A phenylalanine sits exposed on a strand of this HMA domain-containing protein from Neisseriaceae, an oily ring with a lysine next door. It belongs to the site facing our binder, an antibody Fv. Every structure and binding outcome here comes from prediction, and none has been measured.

The target: MSQSKMTITGLSNKADADKVAENTASVVGVKFVNVNYEQGFAIITHGDDFDAEAFKAAVNNLGFTAA

The starting antibody: VH: EVKLQESGAELVKPGASVKLSCKASGYTDDDFIIDWVKQRPGQGLEWIGNIFFEWGVANYNEKFKNKATLTVDTSSSTAYMQLSSLTSDDSAVYYCARDPFGYDDDDDEDSDFWGQGTSVTVSS VL: DIVMTQSQKFMSTSVGDRVSITCKASQNSRRRFSWYQQKPGKSPKPLIYWAYKRHTGVPDRFTGSRSGTDFTLTISNVQSEDLADYFCEQLRNQSYTFGAGTKLELK

Co-folded model of the target and the binder:
Amino acid sequence: MSQSKMTITGLSNKADADKVAENTASVVGVKFVNVNYEQGFAIITHGDDFDAEAFKAAVNNLGFTAA
Amino acid sequence: EVKLQESGAELVKPGASVKLSCKASGYTDDDFIIDWVKQRPGQGLEWIGNIFFEWGVANYNEKFKNKATLTVDTSSSTAYMQLSSLTSDDSAVYYCARDPFGYDDDDDEDSDFWGQGTSVTVSS
Amino acid sequence: DIVMTQSQKFMSTSVGDRVSITCKASQNSRRRFSWYQQKPGKSPKPLIYWAYKRHTGVPDRFTGSRSGTDFTLTISNVQSEDLADYFCEQLRNQSYTFGAGTKLELK
Repeated sequence: MSQSKMTITGLSNKADADKVAENTASVVGVKFVNVNYEQGFAIITHGDDFDAEAFKAAVNNLGFTAA
Repeated sequence: EVKLQESGAELVKPGASVKLSCKASGYTDDDFIIDWVKQRPGQGLEWIGNIFFEWGVANYNEKFKNKATLTVDTSSSTAYMQLSSLTSDDSAVYYCARDPFGYDDDDDEDSDFWGQGTSVTVSS
Repeated sequence: DIVMTQSQKFMSTSVGDRVSITCKASQNSRRRFSWYQQKPGKSPKPLIYWAYKRHTGVPDRFTGSRSGTDFTLTISNVQSEDLADYFCEQLRNQSYTFGAGTKLELK
């Protein structure tokens, strides 16, 4: 079990953070997603099979930017 | 085997601050997450927030955002919670606990998932 | 915040009985749900997480189930050591909330 931190730009409020968490939960390897909209990042708790590029794509598809 | 040891009971005056500690021993991974929970006498449980050891990043219940400050010292494997501007409503037992999303299938049954609690009493 | 309602504050039972403790969420929390046991003067002890999964060392007589926003902890063949307070917790969207608790007592 590991954790990764990703910068997410474009988050304005809790609703944006909730949207990211909800729409990234099904990405391969994701166990849990904590989104801090005030500081603009996500902490992802995941397994070894985590698909980080799929995670970033899911965030980008919502209109935010993941790095 | 993970053990959670909380600091001792506190008797403090209104308006003061107190810093509670939770030492996590036996933990070898950087993905440790500690939750803090309040329980007033004879009442239920309130989630205060959590903190990620690896990143030093805290998340707060909005109710406690101006009351509690969560920090970690990774070199001592210790999480801290500072409570500020204490009032009688802050008198409670405060628990540290491992976040359920940080549970490992390989955790043994002798590991601590909740600390023993720290009693804080605010009196004039 | 999701409100967790445990409508039964107290439940009376006898050793050997089957008891079900319920918790209702005000909104869908999916499977992000836990059950805890707390005995007087002790810290809470995890029983069930992710709505269904028994924590390490928890006896098989404890089971979790869900129907929509209704969550149930079932204790079959109640033992005297099962007499305690039971709390549910939801863990959705980084805003965790607990139910008020249900105290399991002997008749």

Numbering runs sequentially along each chain, not by an antibody scheme. Initially, heavy-chain Phe101 meets that ring, target Phe32. The second heavy-chain loop covers target Phe41 and Ile43, while light-chain arginines pair with target Glu22 on a helix.

## Round 1

What happens with heavy-chain phenylalanine 52 to leucine, plus light-chain arginine 30 to tryptophan and arginine 32 to isoleucine?

Prediction: The combination is predicted to be neutral and is dropped. Leucine keeps target Ile43 but loses Gln3 and Asn34. Neither light-chain replacement makes steady contact, and a salt bridge to target Glu22 disappears. New contacts elsewhere may compensate.

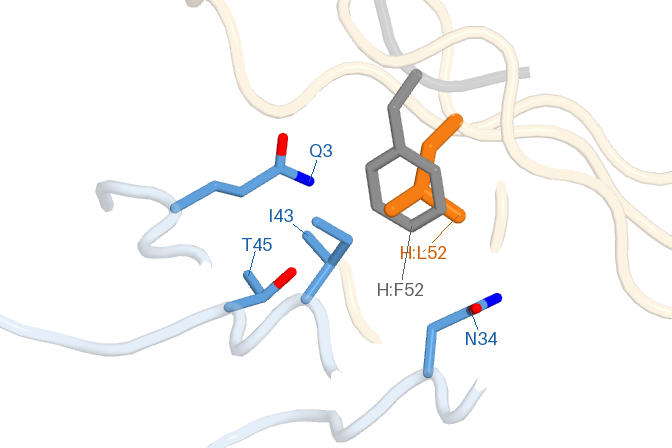
Heavy-chain phenylalanine 52 (gray) to leucine (orange), with target Gln3, Asn34 and Ile43 (blue). In every panel, a dashed line is a polar contact in that particular model; the text goes by what most predictions agree on, which may be fewer bonds.

## Round 2

What about heavy-chain phenylalanine 52 to serine, with light-chain arginine 92 to asparagine and glutamine 94 to leucine?

Prediction: The modelled interaction gets weaker, and no reliable pose emerges. The edits remove a ring against target Ile43, a charge paired with Glu22 and an amide bonded to the Val35 backbone. Any could matter.

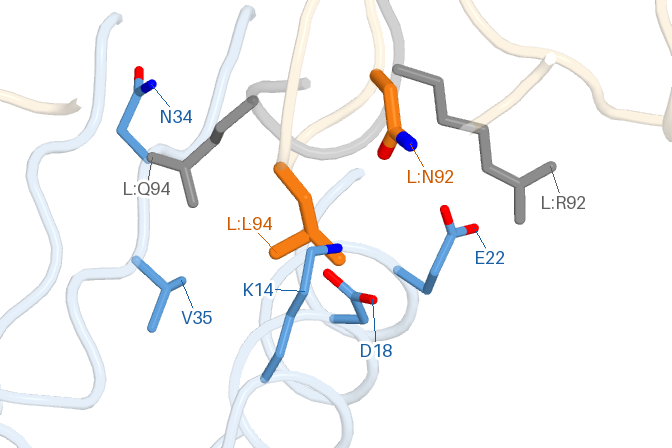
Light-chain glutamine 94 to leucine and arginine 92 to asparagine, overlaid on the earlier pose near target Glu22 and Val35.

## Round 3

How do heavy-chain aspartate 30 to histidine, phenylalanine 52 to lysine and valine 57 to phenylalanine fare?

Prediction: Predicted affinity is much lower, and the antibody cannot be placed confidently. A charge beside target Ile43 or crowding at Phe41 might be responsible.

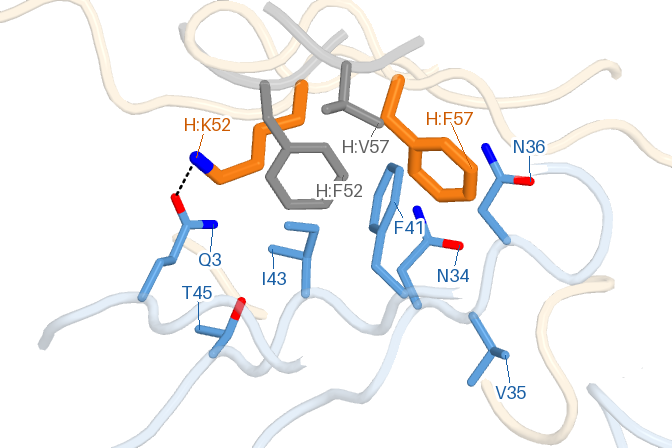
Heavy-chain phenylalanine 52 to lysine and valine 57 to phenylalanine, with target Phe41 and Ile43.

## Round 4

What follows from heavy-chain phenylalanine 52 to histidine with light-chain asparagine 93 to glutamate?

Prediction: The pair is predicted to weaken binding, leaving the pose uncertain. Histidine may be too polar for target Ile43, and glutamate may repel target Asp18 and Glu22.

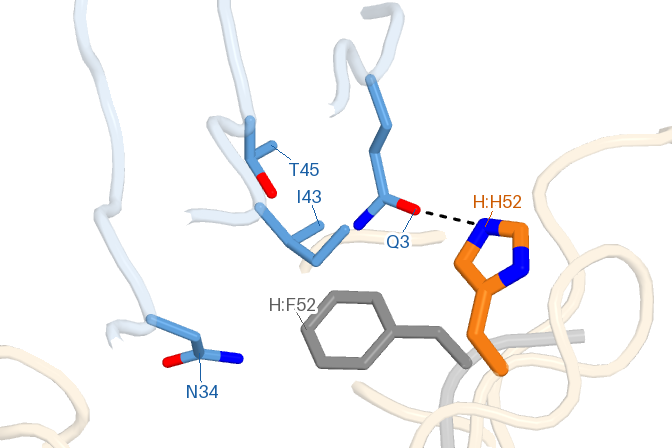
Heavy-chain phenylalanine 52 to histidine, with target Gln3, Asn34 and Ile43.

## Round 5

What does heavy-chain phenylalanine 101 to tyrosine do?

Prediction: Predicted affinity is about the same, so the starting design stays. Either ring rests against target Phe32, and the hydroxyl gains no partner.

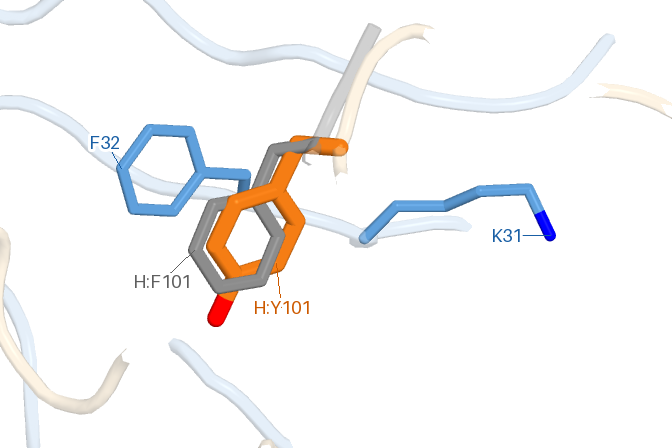
Heavy-chain phenylalanine 101 to tyrosine, with target Lys31 and Phe32.

## Round 6

And heavy-chain phenylalanine 101 to isoleucine?

Prediction: The modelled interaction gets much stronger, making this the best design so far. Isoleucine still meets target Phe32, now joined by light-chain Leu91. Light-chain Arg32 gains a salt bridge to target Glu22, though heavy-chain Asp31 releases target Gln3. A smaller, branched hydrophobic side chain may let the light chain settle closer.

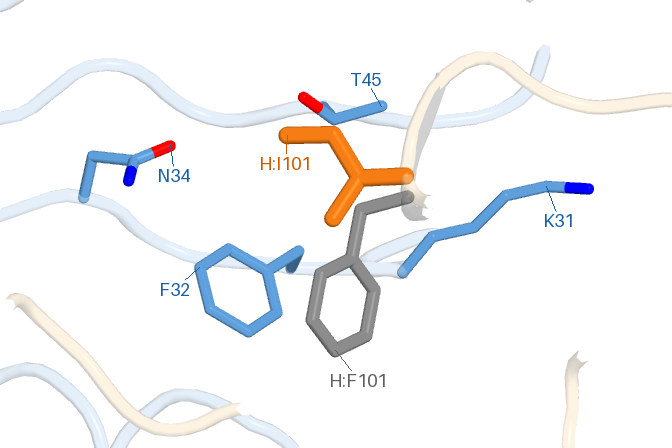
Heavy-chain phenylalanine 101 to isoleucine, with target Phe32 and Thr45.

## Round 7

How does light-chain asparagine 93 to serine fare?

Prediction: The edit is predicted to be deleterious. Asparagine lies against target Ala21, Asn34 and Val35, hydrogen-bonding to the Val35 backbone. In this setting serine holds nothing steadily, and light-chain Arg32 and Leu91 lose their recent gains.

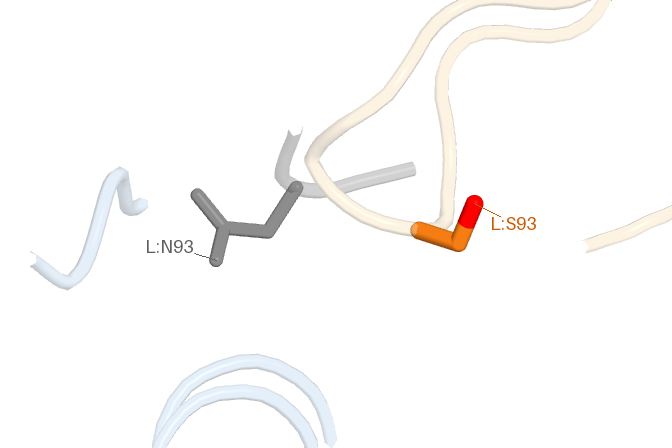
Light-chain asparagine 93 to serine, with the old binder overlaid on the new pose and no target residue near enough to draw.

## Round 8

What about heavy-chain isoleucine 33 to glutamine?

Prediction: Predicted affinity is lower. Glutamine hydrogen-bonds to target Gln3, which isoleucine only grazes, and other heavy-chain bonds appear. But light-chain Arg32 loses target Glu22 and Phe32, suggesting that one chain gains at the other's expense.

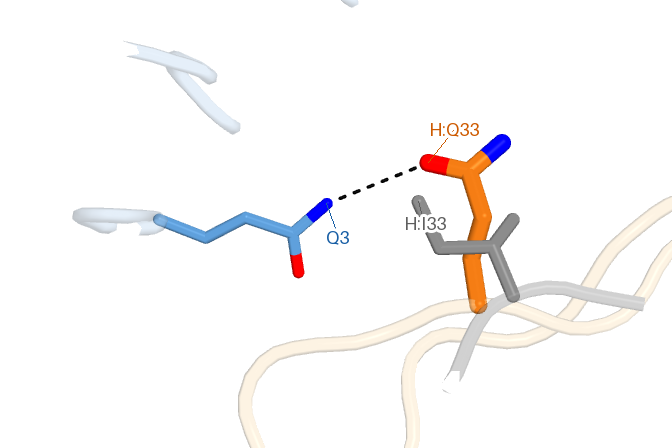
Heavy-chain isoleucine 33 to glutamine, with target Gln3.

## Round 9

What comes of heavy-chain phenylalanine 52 to tyrosine and tryptophan 55 to phenylalanine, with light-chain arginine 32 to tyrosine?

Prediction: Together they are predicted to strengthen binding, and all carry forward. The heavy-chain rings still cover target Gln3 and Ile43. Light-chain Tyr32 keeps target Phe32 and trades the Glu22 salt bridge for packing and a backbone hydrogen bond at Lys31. A hydroxyl-bearing ring can do both jobs, though no edit's share is isolated.

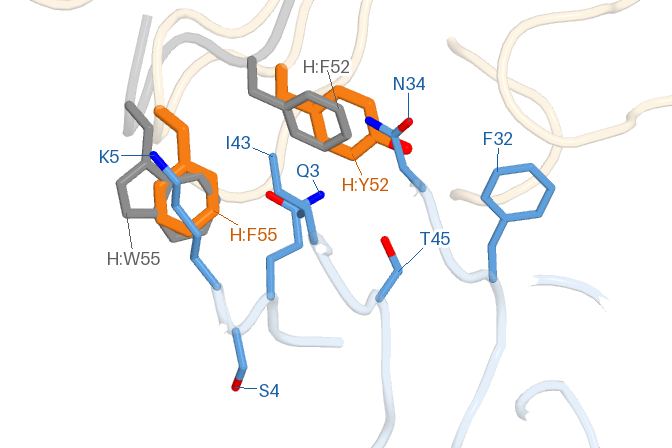
Heavy-chain phenylalanine 52 to tyrosine and tryptophan 55 to phenylalanine, with target Gln3, Lys5 and Ile43.

## Round 10

What happens with heavy-chain isoleucine 101 to threonine, plus light-chain tyrosine 32 to arginine and asparagine 93 to aspartate?

Prediction: The modelled interaction gets weaker. Threonine and arginine keep target Phe32 but lose Thr45 and Lys31, respectively. Aspartate pairs with target Lys14, yet gives up the Val35 backbone bond and sits near Asp18, where like charges probably repel.

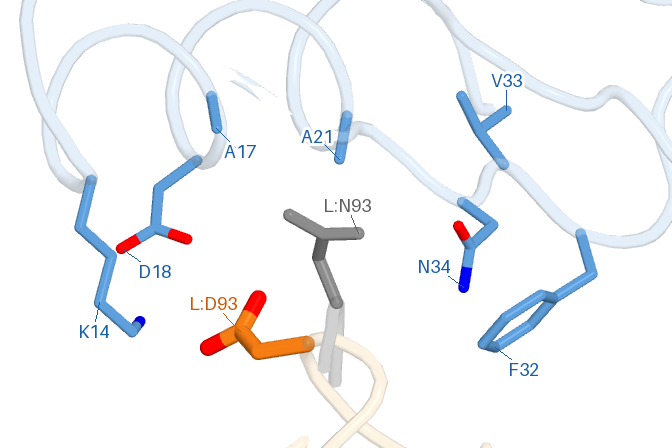
Light-chain asparagine 93 to aspartate, with target Lys14 and Asp18.

## Round 11

What does heavy-chain aspartate 31 to valine do?

Prediction: It is predicted to be neutral and is not kept. Valine spreads its contact from target Met1 to Ser2, Gln3 and Thr45, but a backbone hydrogen bond to Gln3 goes, perhaps cancelling the gain.

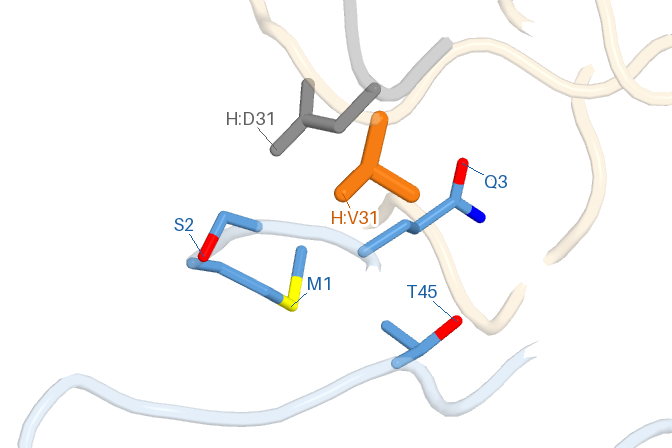
Heavy-chain aspartate 31 to valine, with target Met1, Ser2, Gln3 and Thr45.

## Round 12

How about heavy-chain phenylalanine 55 to tyrosine?

Prediction: The modelled interaction holds steady, so phenylalanine stays. Both rings lie against target Lys5 and Ile43. Tyrosine adds hydrogen bonds to the target backbone at Gln3 and Lys5, which may only offset lost packing at Gln3.

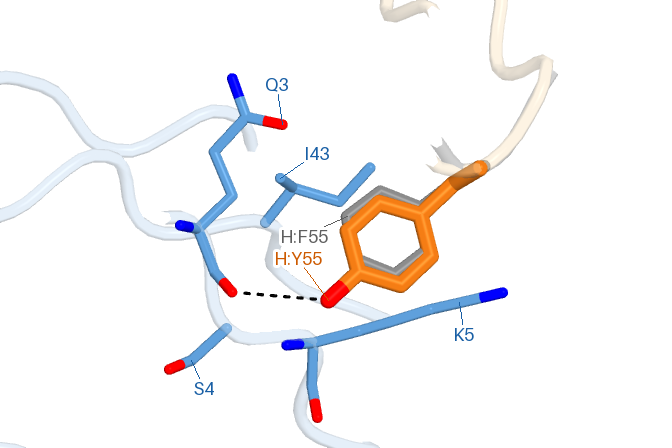
Heavy-chain phenylalanine 55 to tyrosine, with target Gln3, Lys5 and Ile43.

## Round 13

What follows from heavy-chain aspartate 104 to glutamate?

Prediction: Predicted affinity is essentially unchanged, and the edit is dropped. Aspartate has no lasting partner, whereas the longer glutamate reaches target Lys31. Water competes for such salt bridges, which may limit their value.

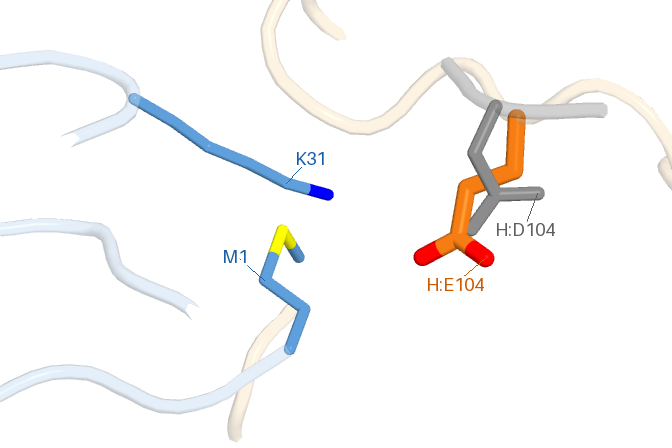
Heavy-chain aspartate 104 to glutamate, with target Met1 and Lys31.

## Round 14

How do heavy-chain isoleucine 33 to valine and light-chain asparagine 93 to serine fare?

Prediction: The pair is predicted to be beneficial and joins the best design so far. Valine, like isoleucine, only brushes target Gln3. Serine gives up target Asp18 and Ala21 but bonds to the backbone of Val33 and Val35, while its own backbone bonds to Asn34. The same serine lowers predicted affinity in round 7, so its effect seems to depend on the valine, the round 9 edits or both.

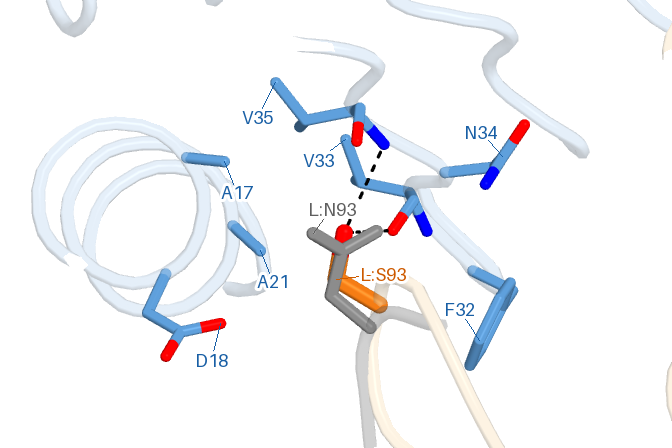
Light-chain asparagine 93 to serine, with target Val33, Asn34 and Val35.

## Round 15

What about heavy-chain aspartate 31 to serine and glycine 56 to aspartate, with light-chain serine 29 to lysine?

Prediction: The set is predicted to weaken binding. Lysine reaches target Glu22, but the new serine loses Met1 and the backbone bond to Gln3, and the new aspartate finds no partner. Light-chain Ser93 also loses its bonds to target Val33 and Asn34, which may contribute.

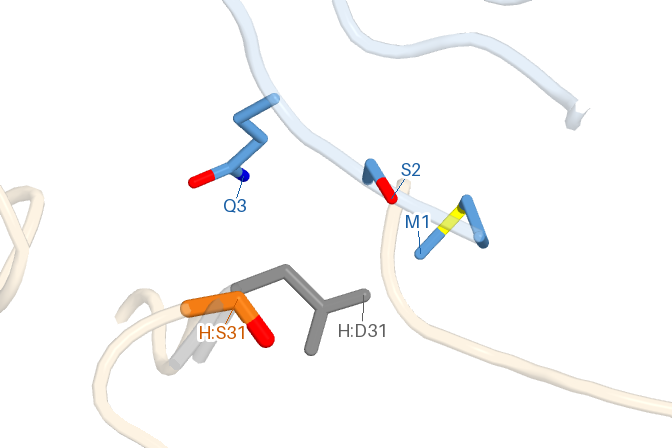
Heavy-chain aspartate 31 to serine, with target Met1, Ser2 and Gln3.

## Round 16

What comes of heavy-chain aspartate 30 to serine, valine 33 to tyrosine and glycine 102 to serine?

Prediction: Predicted affinity is much lower. The serines make little contact, while tyrosine reaches target Asn34 and Ile43. Its bulk may displace neighbours, since heavy-chain Tyr52 loses target Asn34, and heavy-chain Asp31 loses target Met1 and its bond to Gln3.

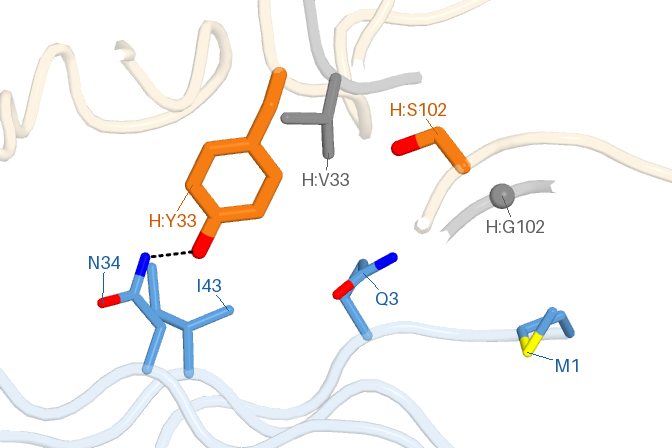
Heavy-chain valine 33 to tyrosine and glycine 102 to serine, with target Gln3, Asn34 and Ile43.

## Round 17

What do light-chain leucine 91 to lysine and glutamine 94 to serine do?

Prediction: They are predicted to be deleterious. Lysine abandons leucine's contact with target Phe32, and serine scarcely reaches Val35. Light-chain Ser93 also loses its bond to target Val33. Charge beside the oily ring and shorter reach are both plausible causes.

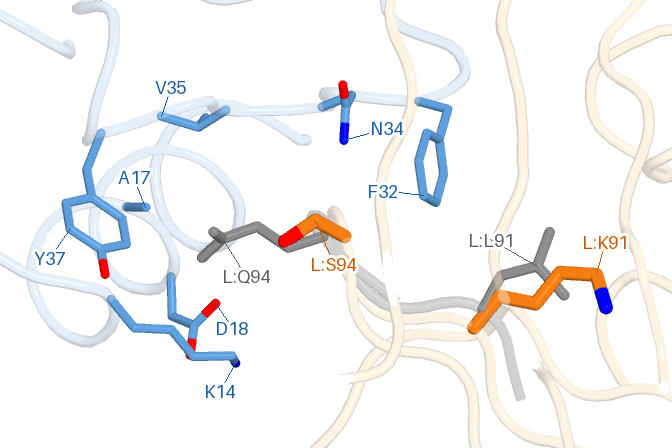
Light-chain leucine 91 to lysine and glutamine 94 to serine, with target Phe32 and Val35.

## What the target wants

The best design overall comes from round 14, with much higher predicted affinity than the start. It carries heavy-chain Val33, Tyr52, Phe55 and Ile101, plus light-chain Tyr32 and Ser93.

Its sequence: VH: EVKLQESGAELVKPGASVKLSCKASGYTDDDFVIDWVKQRPGQGLEWIGNIYFEFGVANYNEKFKNKATLTVDTSSSTAYMQLSSLTSDDSAVYYCARDPIGYDDDDDEDSDFWGQGTSVTVSS VL: DIVMTQSQKFMSTSVGDRVSITCKASQNSRRYFSWYQQKPGKSPKPLIYWAYKRHTGVPDRFTGSRSGTDFTLTISNVQSEDLADYFCEQLRSQSYTFGAGTKLELK

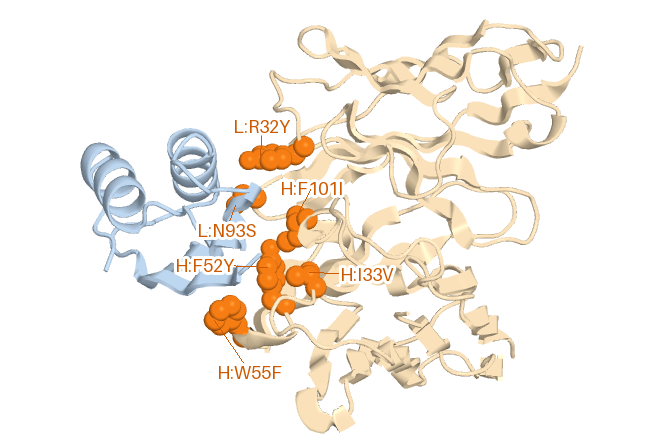
The final complex, with the target pale blue, the binder pale orange and side chains that differ from the start as orange spheres.

The predictions favor hydrophobic company for target Phe32: heavy-chain Ile101, the clearest single gain, alongside light-chain Leu91 and Tyr32. Over target Ile43 and Phe41, they favor rings at heavy-chain 52 and 55 beside a compact Val57.

Polar contacts complete the modelled interface. Light-chain Ser93 bonds along target Val33 to Val35, given suitable surroundings. Light-chain Arg92 pairs with target Asp18 and Glu22, and heavy-chain Asp31 holds target Gln3 through a backbone bond.

The cautions come mostly from combined edits. The predictions disfavor serine, lysine or histidine at heavy-chain 52, glutamine or tyrosine at heavy-chain 33, acids at light-chain 93 and lysine at light-chain 91. They favor preserving the fit of both chains over adding a hydrogen bond or salt bridge for its own sake.